# Substitutions in a minibinder against a Microbispora cupin

The target is a cupin domain-containing protein from Microbispora.

Target sequence: MTANAPTLTRTRLADIAHALATSPDEWIQRVRLSTDGRWYERLHSDDDHEIWLISWLPGQSTGFHDHGGSRGAFAVALGTLREHDVTVERDLHAGDAREFGPDYVHEVRNVSTAPAVSVHVYSPPLSTMSRYDLTDGRLTKVAEEGAEQW

Starting binder sequence: NEEEESEELEEQKQFLKLLRRMIRNRMKELENMPDYDEEERKKLMKDLKLLRKVFEKMLKEVEEAEEEESKKKKKRRRRRKQ

Predicted starting complex, target first:
Amino acid sequence: MTANAPTLTRTRLADIAHALATSPDEWIQRVRLSTDGRWYERLHSDDDHEIWLISWLPGQSTGFHDHGGSRGAFAVALGTLREHDVTVERDLHAGDAREFGPDYVHEVRNVSTAPAVSVHVYSPPLSTMSRYDLTDGRLTKVAEEGAEQW
Amino acid sequence: NEEEESEELEEQKQFLKLLRRMIRNRMKELENMPDYDEEERKKLMKDLKLLRKVFEKMLKEVEEAEEEESKKKKKRRRRRKQ
């Protein structure tokens, strides 16, 4: 296991996301809004983690997806986001953070009437991402993306 | 309730401050952009137009919420003196 790429703990990922999200000077000049879907940009990438900045106009969402075996965290920098996993919904406001393990599947959506911004951190860096449909409480994989598509 | 409404208004005010910063940054980018990059200029102008639209909408909502909060405070002060 130590011969594989190094990884960060979930707690460390959440700390990174929260620190960046609560420091507007770190993202305010980079962030954009897009009507053609969520806007996103990679802020950082190295062997053990990567960091993404994402903006969300009202109604924009990820759809249900996994993280290709990476651990993750995200924090809301501006506005409000709703996270939905198979069983639970929760609203996250600026300053709130979530962390999750390598098998987590969720959807994140801006259900408010104002834009939102969030910081996302993954360890190891994302390599793949599968997408799912949730029907009658069951997830069905419907697509897989590789990192080259982002 | 009144506490939740006041917290939401303060969050909206903070949101407006950050939007204003985004707008000013984008205006500076346009001002400093070389004339020969027409496609990038069009992209930035489109982005700026979107930001201004969002800002004006939220500014109006905040101003309306502030006026309503002021009316509620005047009503409570008058009731207290009775």

All structures and binding effects here are computed estimates, and confirming them would take experiments.

## Step 1: N25E

N25E, in the binder's first helix, was predicted to be harmful. Glutamate rested against target Q29, as asparagine had. Binder R26 and D47 gained backbone hydrogen bonds to the target, while binder L18 lost touch with target I28. The contacts leave the decline unexplained, and the starting design remained the parent.

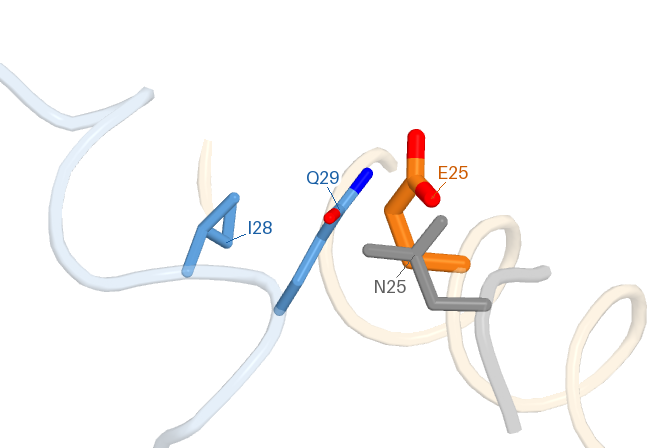
N25E near target I28 and Q29, with the old side chain gray, the new one orange and target residues blue. Dashes in these pictures mark polar contacts in a single prediction; the text goes by what most predictions agree on, which may be fewer bonds.

## Step 2: L50S

L50S, in the second helix, was predicted to be very harmful. Leucine had lain against target L33, and with serine no reliable binding arrangement emerged. A small polar side chain probably could not cover this hydrophobic loop residue.

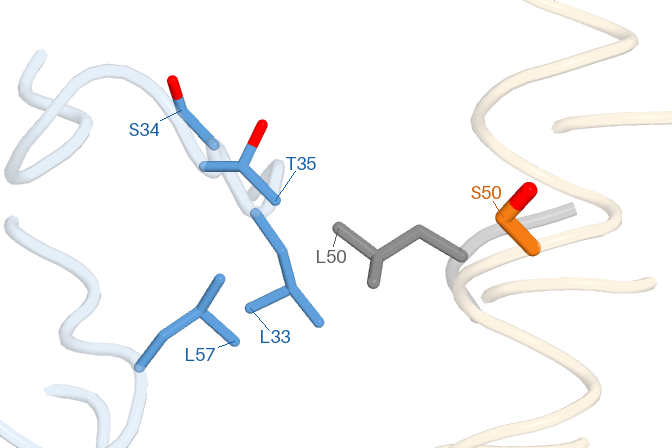
L50S overlaid on the parent's pose, with target L33, S34, T35 and L57.

## Step 3: R26Q

The prediction for R26Q, in the first helix, was severe harm. Arginine had hydrogen-bonded to the backbone of target V31 and leaned on target R32 despite their shared charge. The variant could not be placed with confidence, suggesting that arginine's reach and hydrogen bonding outweighed any repulsion.

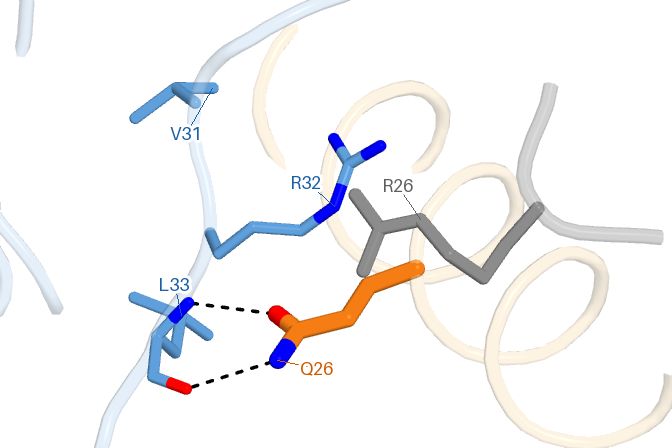
R26Q beside target V31, R32 and L33.

## Step 4: E11R

E11R, early in the first helix, was predicted to be helpful. Glutamate had made no lasting target contact, whereas arginine lay against target H93 and hydrogen-bonded to it. The longer side chain seemingly extended the interface to this strand.

Elsewhere, binder D47 gained a hydrogen bond to the backbone of target L33, and binder L50 reached target L57. Binder L18 and M22 lost contact with target I28 and V31, respectively. This variant became the parent.

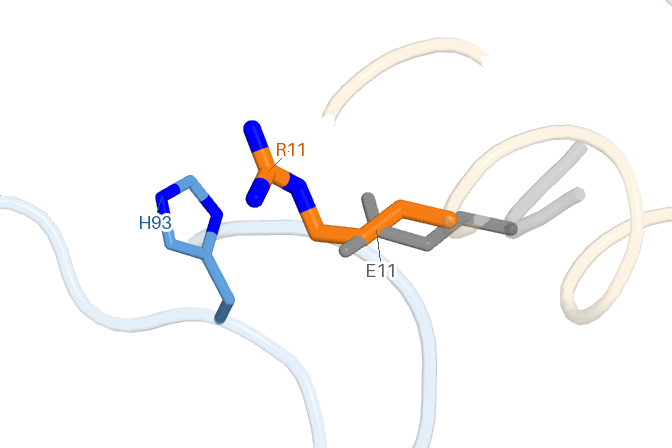
E11R beside target H93.

## Step 5: E29P

E29P was predicted to be strongly harmful. This first-helix glutamate had formed a salt bridge with target R32, and the variant had no dependable pose. Proline both removes the charge and disrupts helical hydrogen bonding, so either could have been responsible.

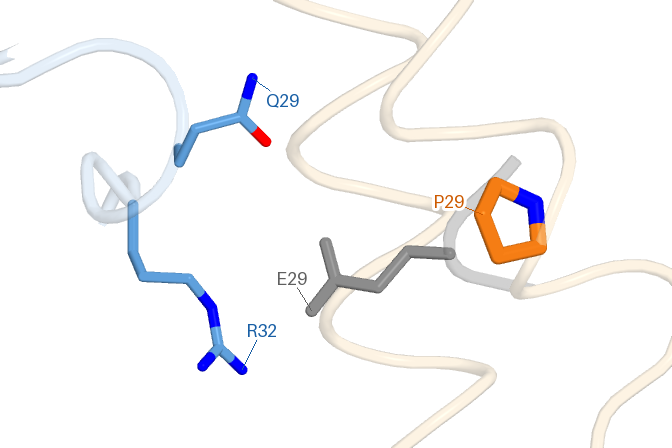
E29P near target Q29 and R32.

## Step 6: L18R

For L18R, the computed effect was very harmful. Leucine, in the first helix, had nestled against target P24, W27 and L78. With arginine the binder's placement was uncertain, plausibly because a charge is costly to bury among nonpolar residues.

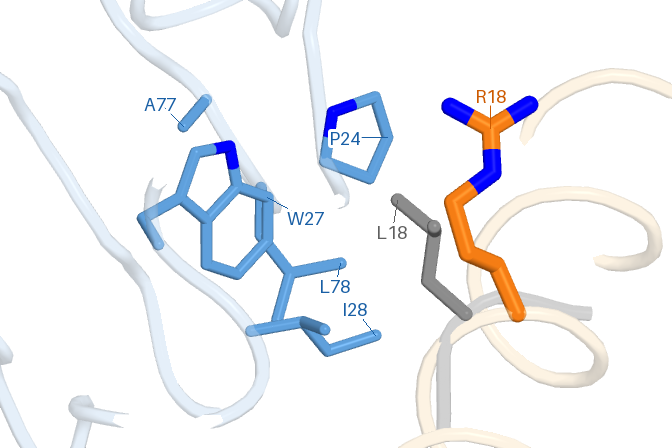
L18R overlaid on the parent's pose, with target P24, W27, I28, A77 and L78.

## Step 7: L18W

L18W was also predicted to do great harm, and it yielded no trustworthy complex. Tryptophan is hydrophobic but much bulkier than leucine, so the patch around target P24, W27 and L78 appeared to select for size as well.

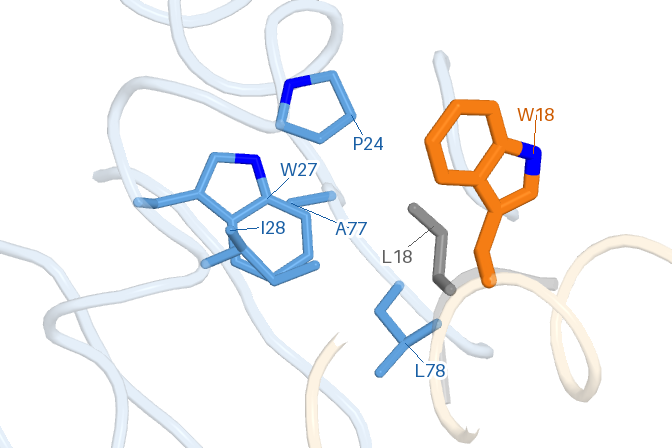
L18W overlaid on the parent's pose, with target P24, W27, I28, A77 and L78.

## Step 8: R26L

R26L came out as highly harmful in the prediction, with no convincing pose. Leucine removed the like charge beside target R32, but its side chain cannot hydrogen-bond to the backbone of target V31. Nonpolar bulk was apparently no replacement for arginine.

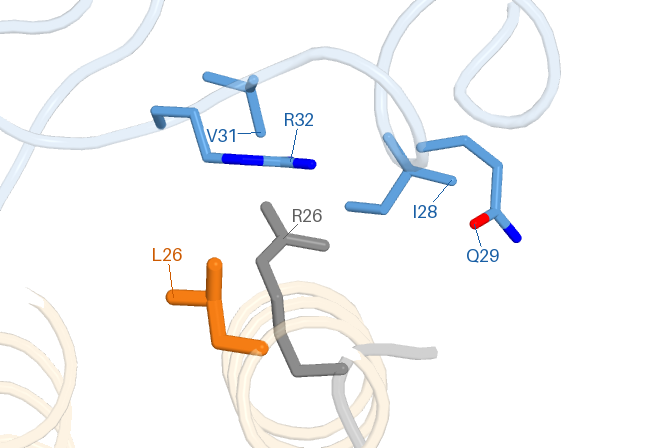
R26L near target I28, Q29, V31 and R32.

## Step 9: F15R

F15R, in the first helix, was predicted to be harmful. Phenylalanine had covered target L78, G79, A114 and P115, while arginine kept only L78 and G79. Binder M22 and M58 picked up target V31 and A114, respectively, without making up the loss. A flat ring probably suited this nonpolar surface better than a flexible, charged chain.

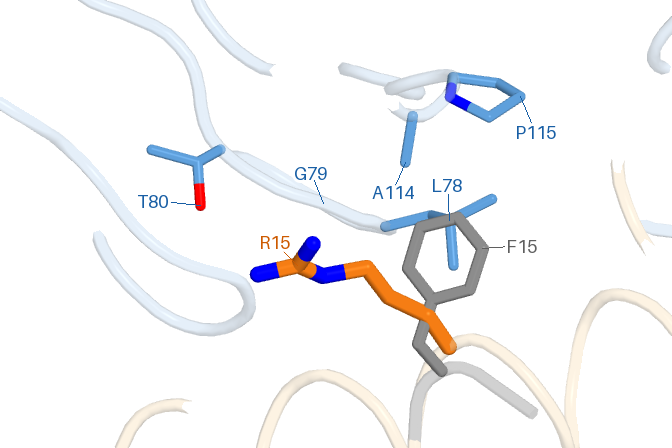
F15R near target L78, G79, T80, A114 and P115.

## Step 10: R26V

Severe harm was predicted for R26V. Valine held no stable target contact where arginine had engaged target V31 and R32. The binder shifted, and its D47 lost the hydrogen bond to the backbone of target L33, hinting that R26 helped position both helices.

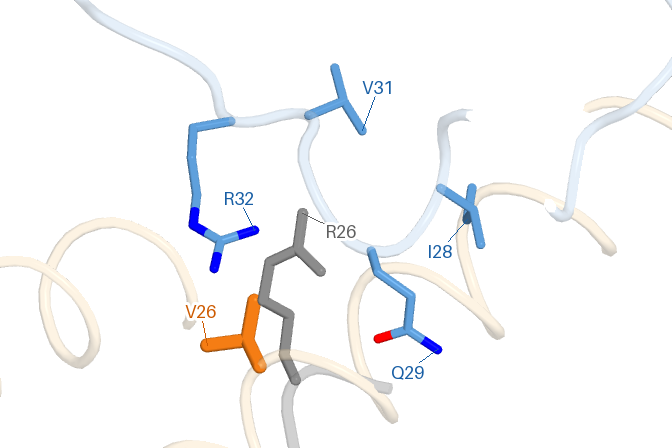
R26V near target I28, Q29, V31 and R32.

## Step 11: L51F

L51F, in the second helix, was predicted to be very harmful. Leucine had sat against target L33, and the variant could not be reliably positioned. Both side chains are hydrophobic, so the likely problem was fitting a larger, rigid ring.

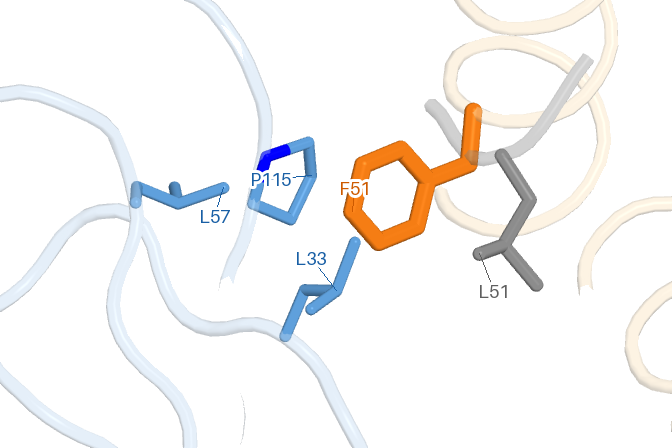
L51F overlaid on the parent's pose, with target L33, L57 and P115.

## Step 12: F15Y

The prediction for F15Y was helpful. Tyrosine kept phenylalanine's contacts with target L78, G79 and A114, and hydrogen-bonded to the backbone of target P115, which phenylalanine had merely rested on. The added hydroxyl likely supplied a polar anchor while preserving the ring's fit.

Binder M22 also gained contact with target W27, and binder N25 with target I28 and Q29. This variant, carrying E11R and F15Y, became the parent.

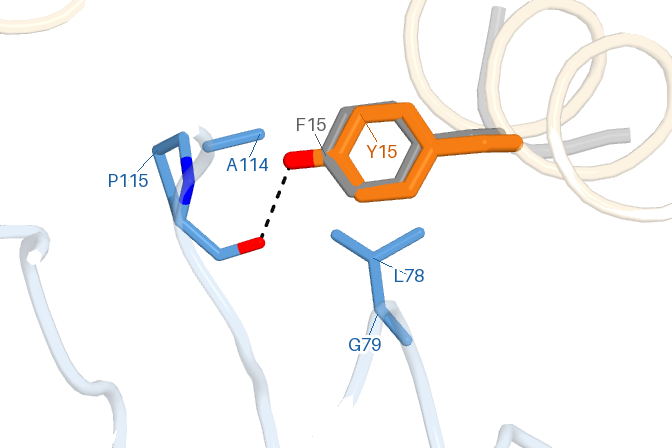
F15Y beside target L78, G79, A114 and P115.

## Step 13: R21N

R21N, in the first helix, was predicted to be harmless, with essentially no change. Arginine had formed a salt bridge with target D25 and lain against target I28, whereas asparagine only grazed I28. The bridge may have contributed little, as is common when water competes for the charges. The parent kept R21.

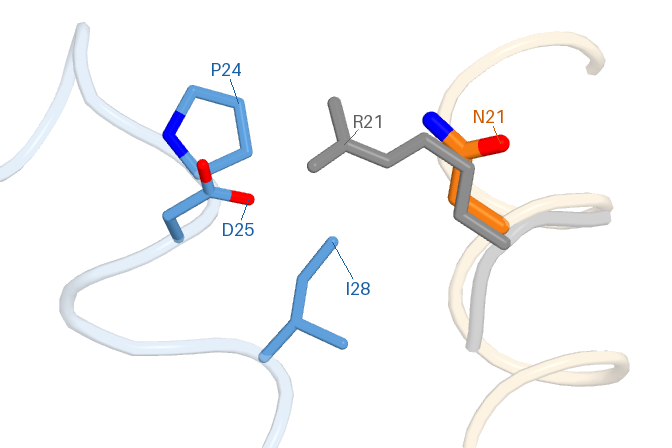
R21N near target P24, D25 and I28.

## Step 14: R26G

R26G was predicted to be severely harmful. In this parent, arginine hydrogen-bonded to the backbones of target I28 and V31, while glycine made no persistent contact. Binder M22 and N25 also lost the contacts gained in step 12. Glycine may have loosened the helix besides removing the anchor.

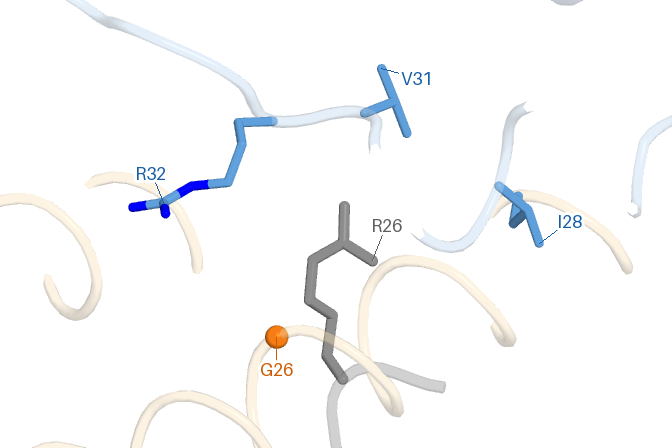
R26G near target I28, V31 and R32.

## Step 15: D47L

The modelled effect of D47L, in the second helix, was very harmful. Aspartate had touched target L33 and hydrogen-bonded to its backbone, and leucine gave no credible pose. A nonpolar side chain was perhaps a poor neighbor for the loop's polar backbone and the charged target R32.

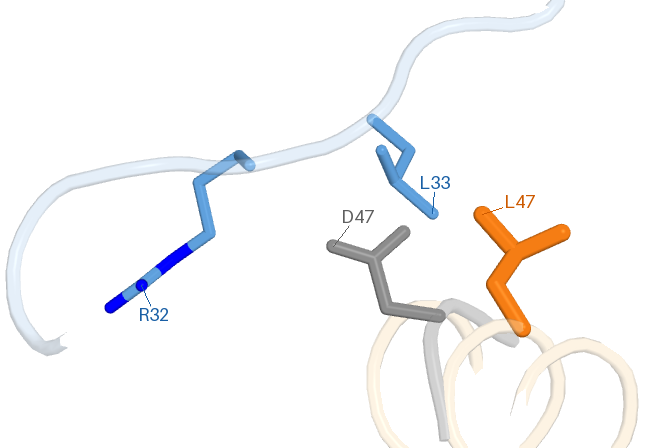
D47L overlaid on the parent's pose, with target R32 and L33.

## Step 16: L18P

L18P was predicted to cause major harm. Leucine's contacts with target P24 and L78 vanished, and the binder moved. Binder R11 left target H93, and binder M22 and N25 left target I28. Proline probably distorted the first helix as well as vacating the hydrophobic patch.

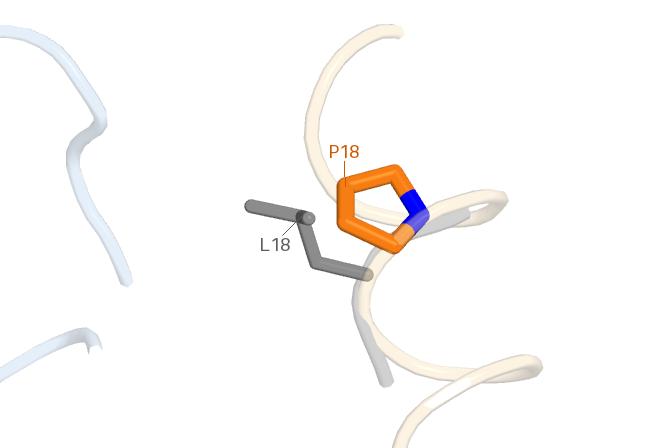
L18P with the old binder overlaid on the new pose, and no target residue close enough to draw.

## Step 17: D47Q

D47Q was predicted to be harmless, performing about as well as the parent. Glutamine lay against target R32 and L33 without aspartate's backbone hydrogen bond. Binder M22, N25 and L50 lost contact with target W27, I28 and L33, respectively. Taken with D47L, this suggested that polarity mattered here more than the charge or that particular bond. The parent kept D47.

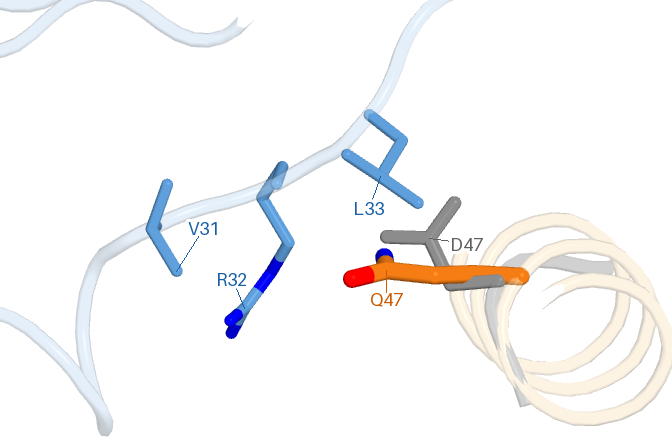
D47Q near target V31, R32 and L33.

## Step 18: L44Q

For L44Q, in the second helix, the prediction was highly harmful. Leucine had rested against target R32, and the variant's placement was unreliable. Leucine may have shielded the arginine's hydrocarbon stem or supported the binder's own fold, but the contacts cannot distinguish these.

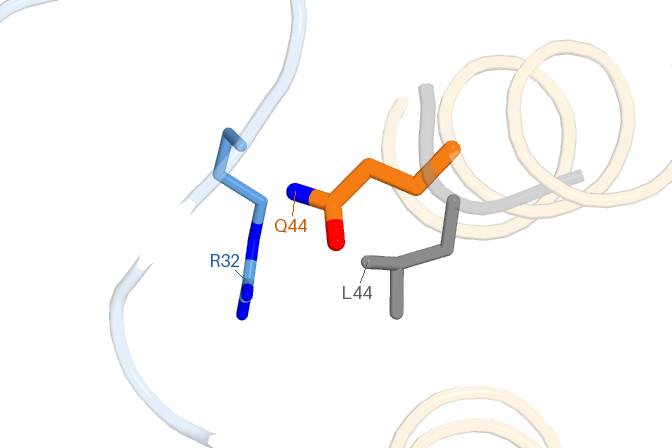
L44Q overlaid on the parent's pose, with target R32.

## Step 19: R26A

R26A was predicted to be very harmful, leaving no well-defined complex. Alanine's side chain cannot make arginine's hydrogen bonds to the backbones of target I28 and V31. Because alanine favors helices, the lost side chain was a likelier cause than helix weakening.

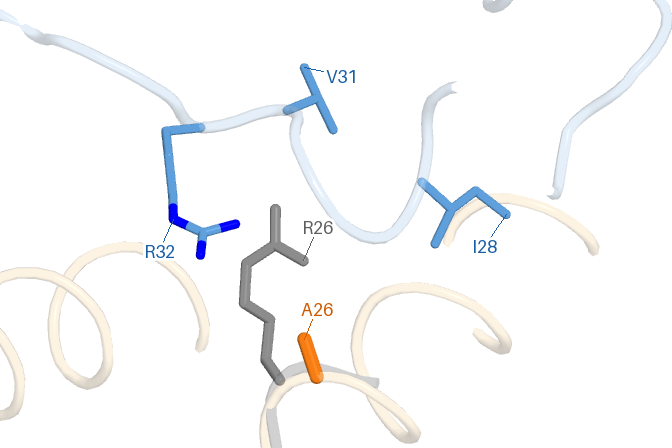
R26A overlaid on the parent's pose, with target I28, V31 and R32.

## The final design

The best design carried E11R and F15Y. It was predicted to bind far better than the starting design, with a confidently modelled interface.

Final binder sequence: NEEEESEELERQKQYLKLLRRMIRNRMKELENMPDYDEEERKKLMKDLKLLRKVFEKMLKEVEEAEEEESKKKKKRRRRRKQ

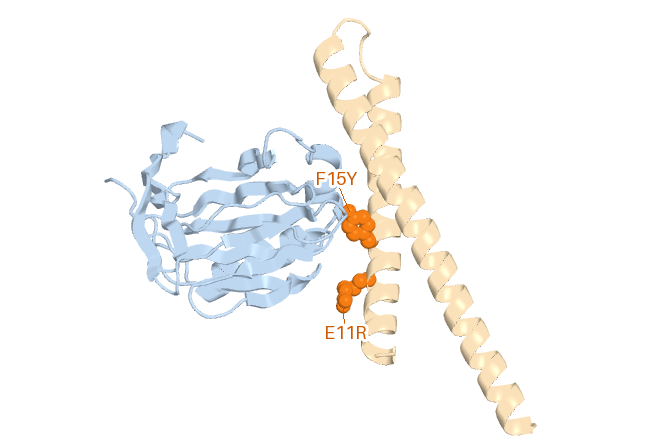
The final complex, with the target pale blue, the binder pale orange and side chains that differ from the start as orange spheres.

## What this target wants from a binder

On the binder's first helix, the predictions favor arginine at 11 to reach target H93, and tyrosine at 15 to cover target L78, G79 and A114 and bond to the P115 backbone. They favor leucine at 18, against target P24 and L78. Arginine at 26, bonding to the backbones of target I28 and V31, outperformed every replacement tried. Glutamate at 29 paired with target R32, though only proline was tested against it.

On the second helix, they favor leucines at 50 and 51 against target L33, leucine at 44 against target R32, and a polar residue, aspartate or glutamine, at 47.

The predictions argue against proline in the first helix, arginine at 15 or 18, larger rings at 18 or 51, glutamate at 25, polar replacements at 44 or 50, and leucine at 47. The salt bridge from binder R21 appeared dispensable, whereas well-fitted hydrophobic side chains and the R26 anchor appeared to carry the interface.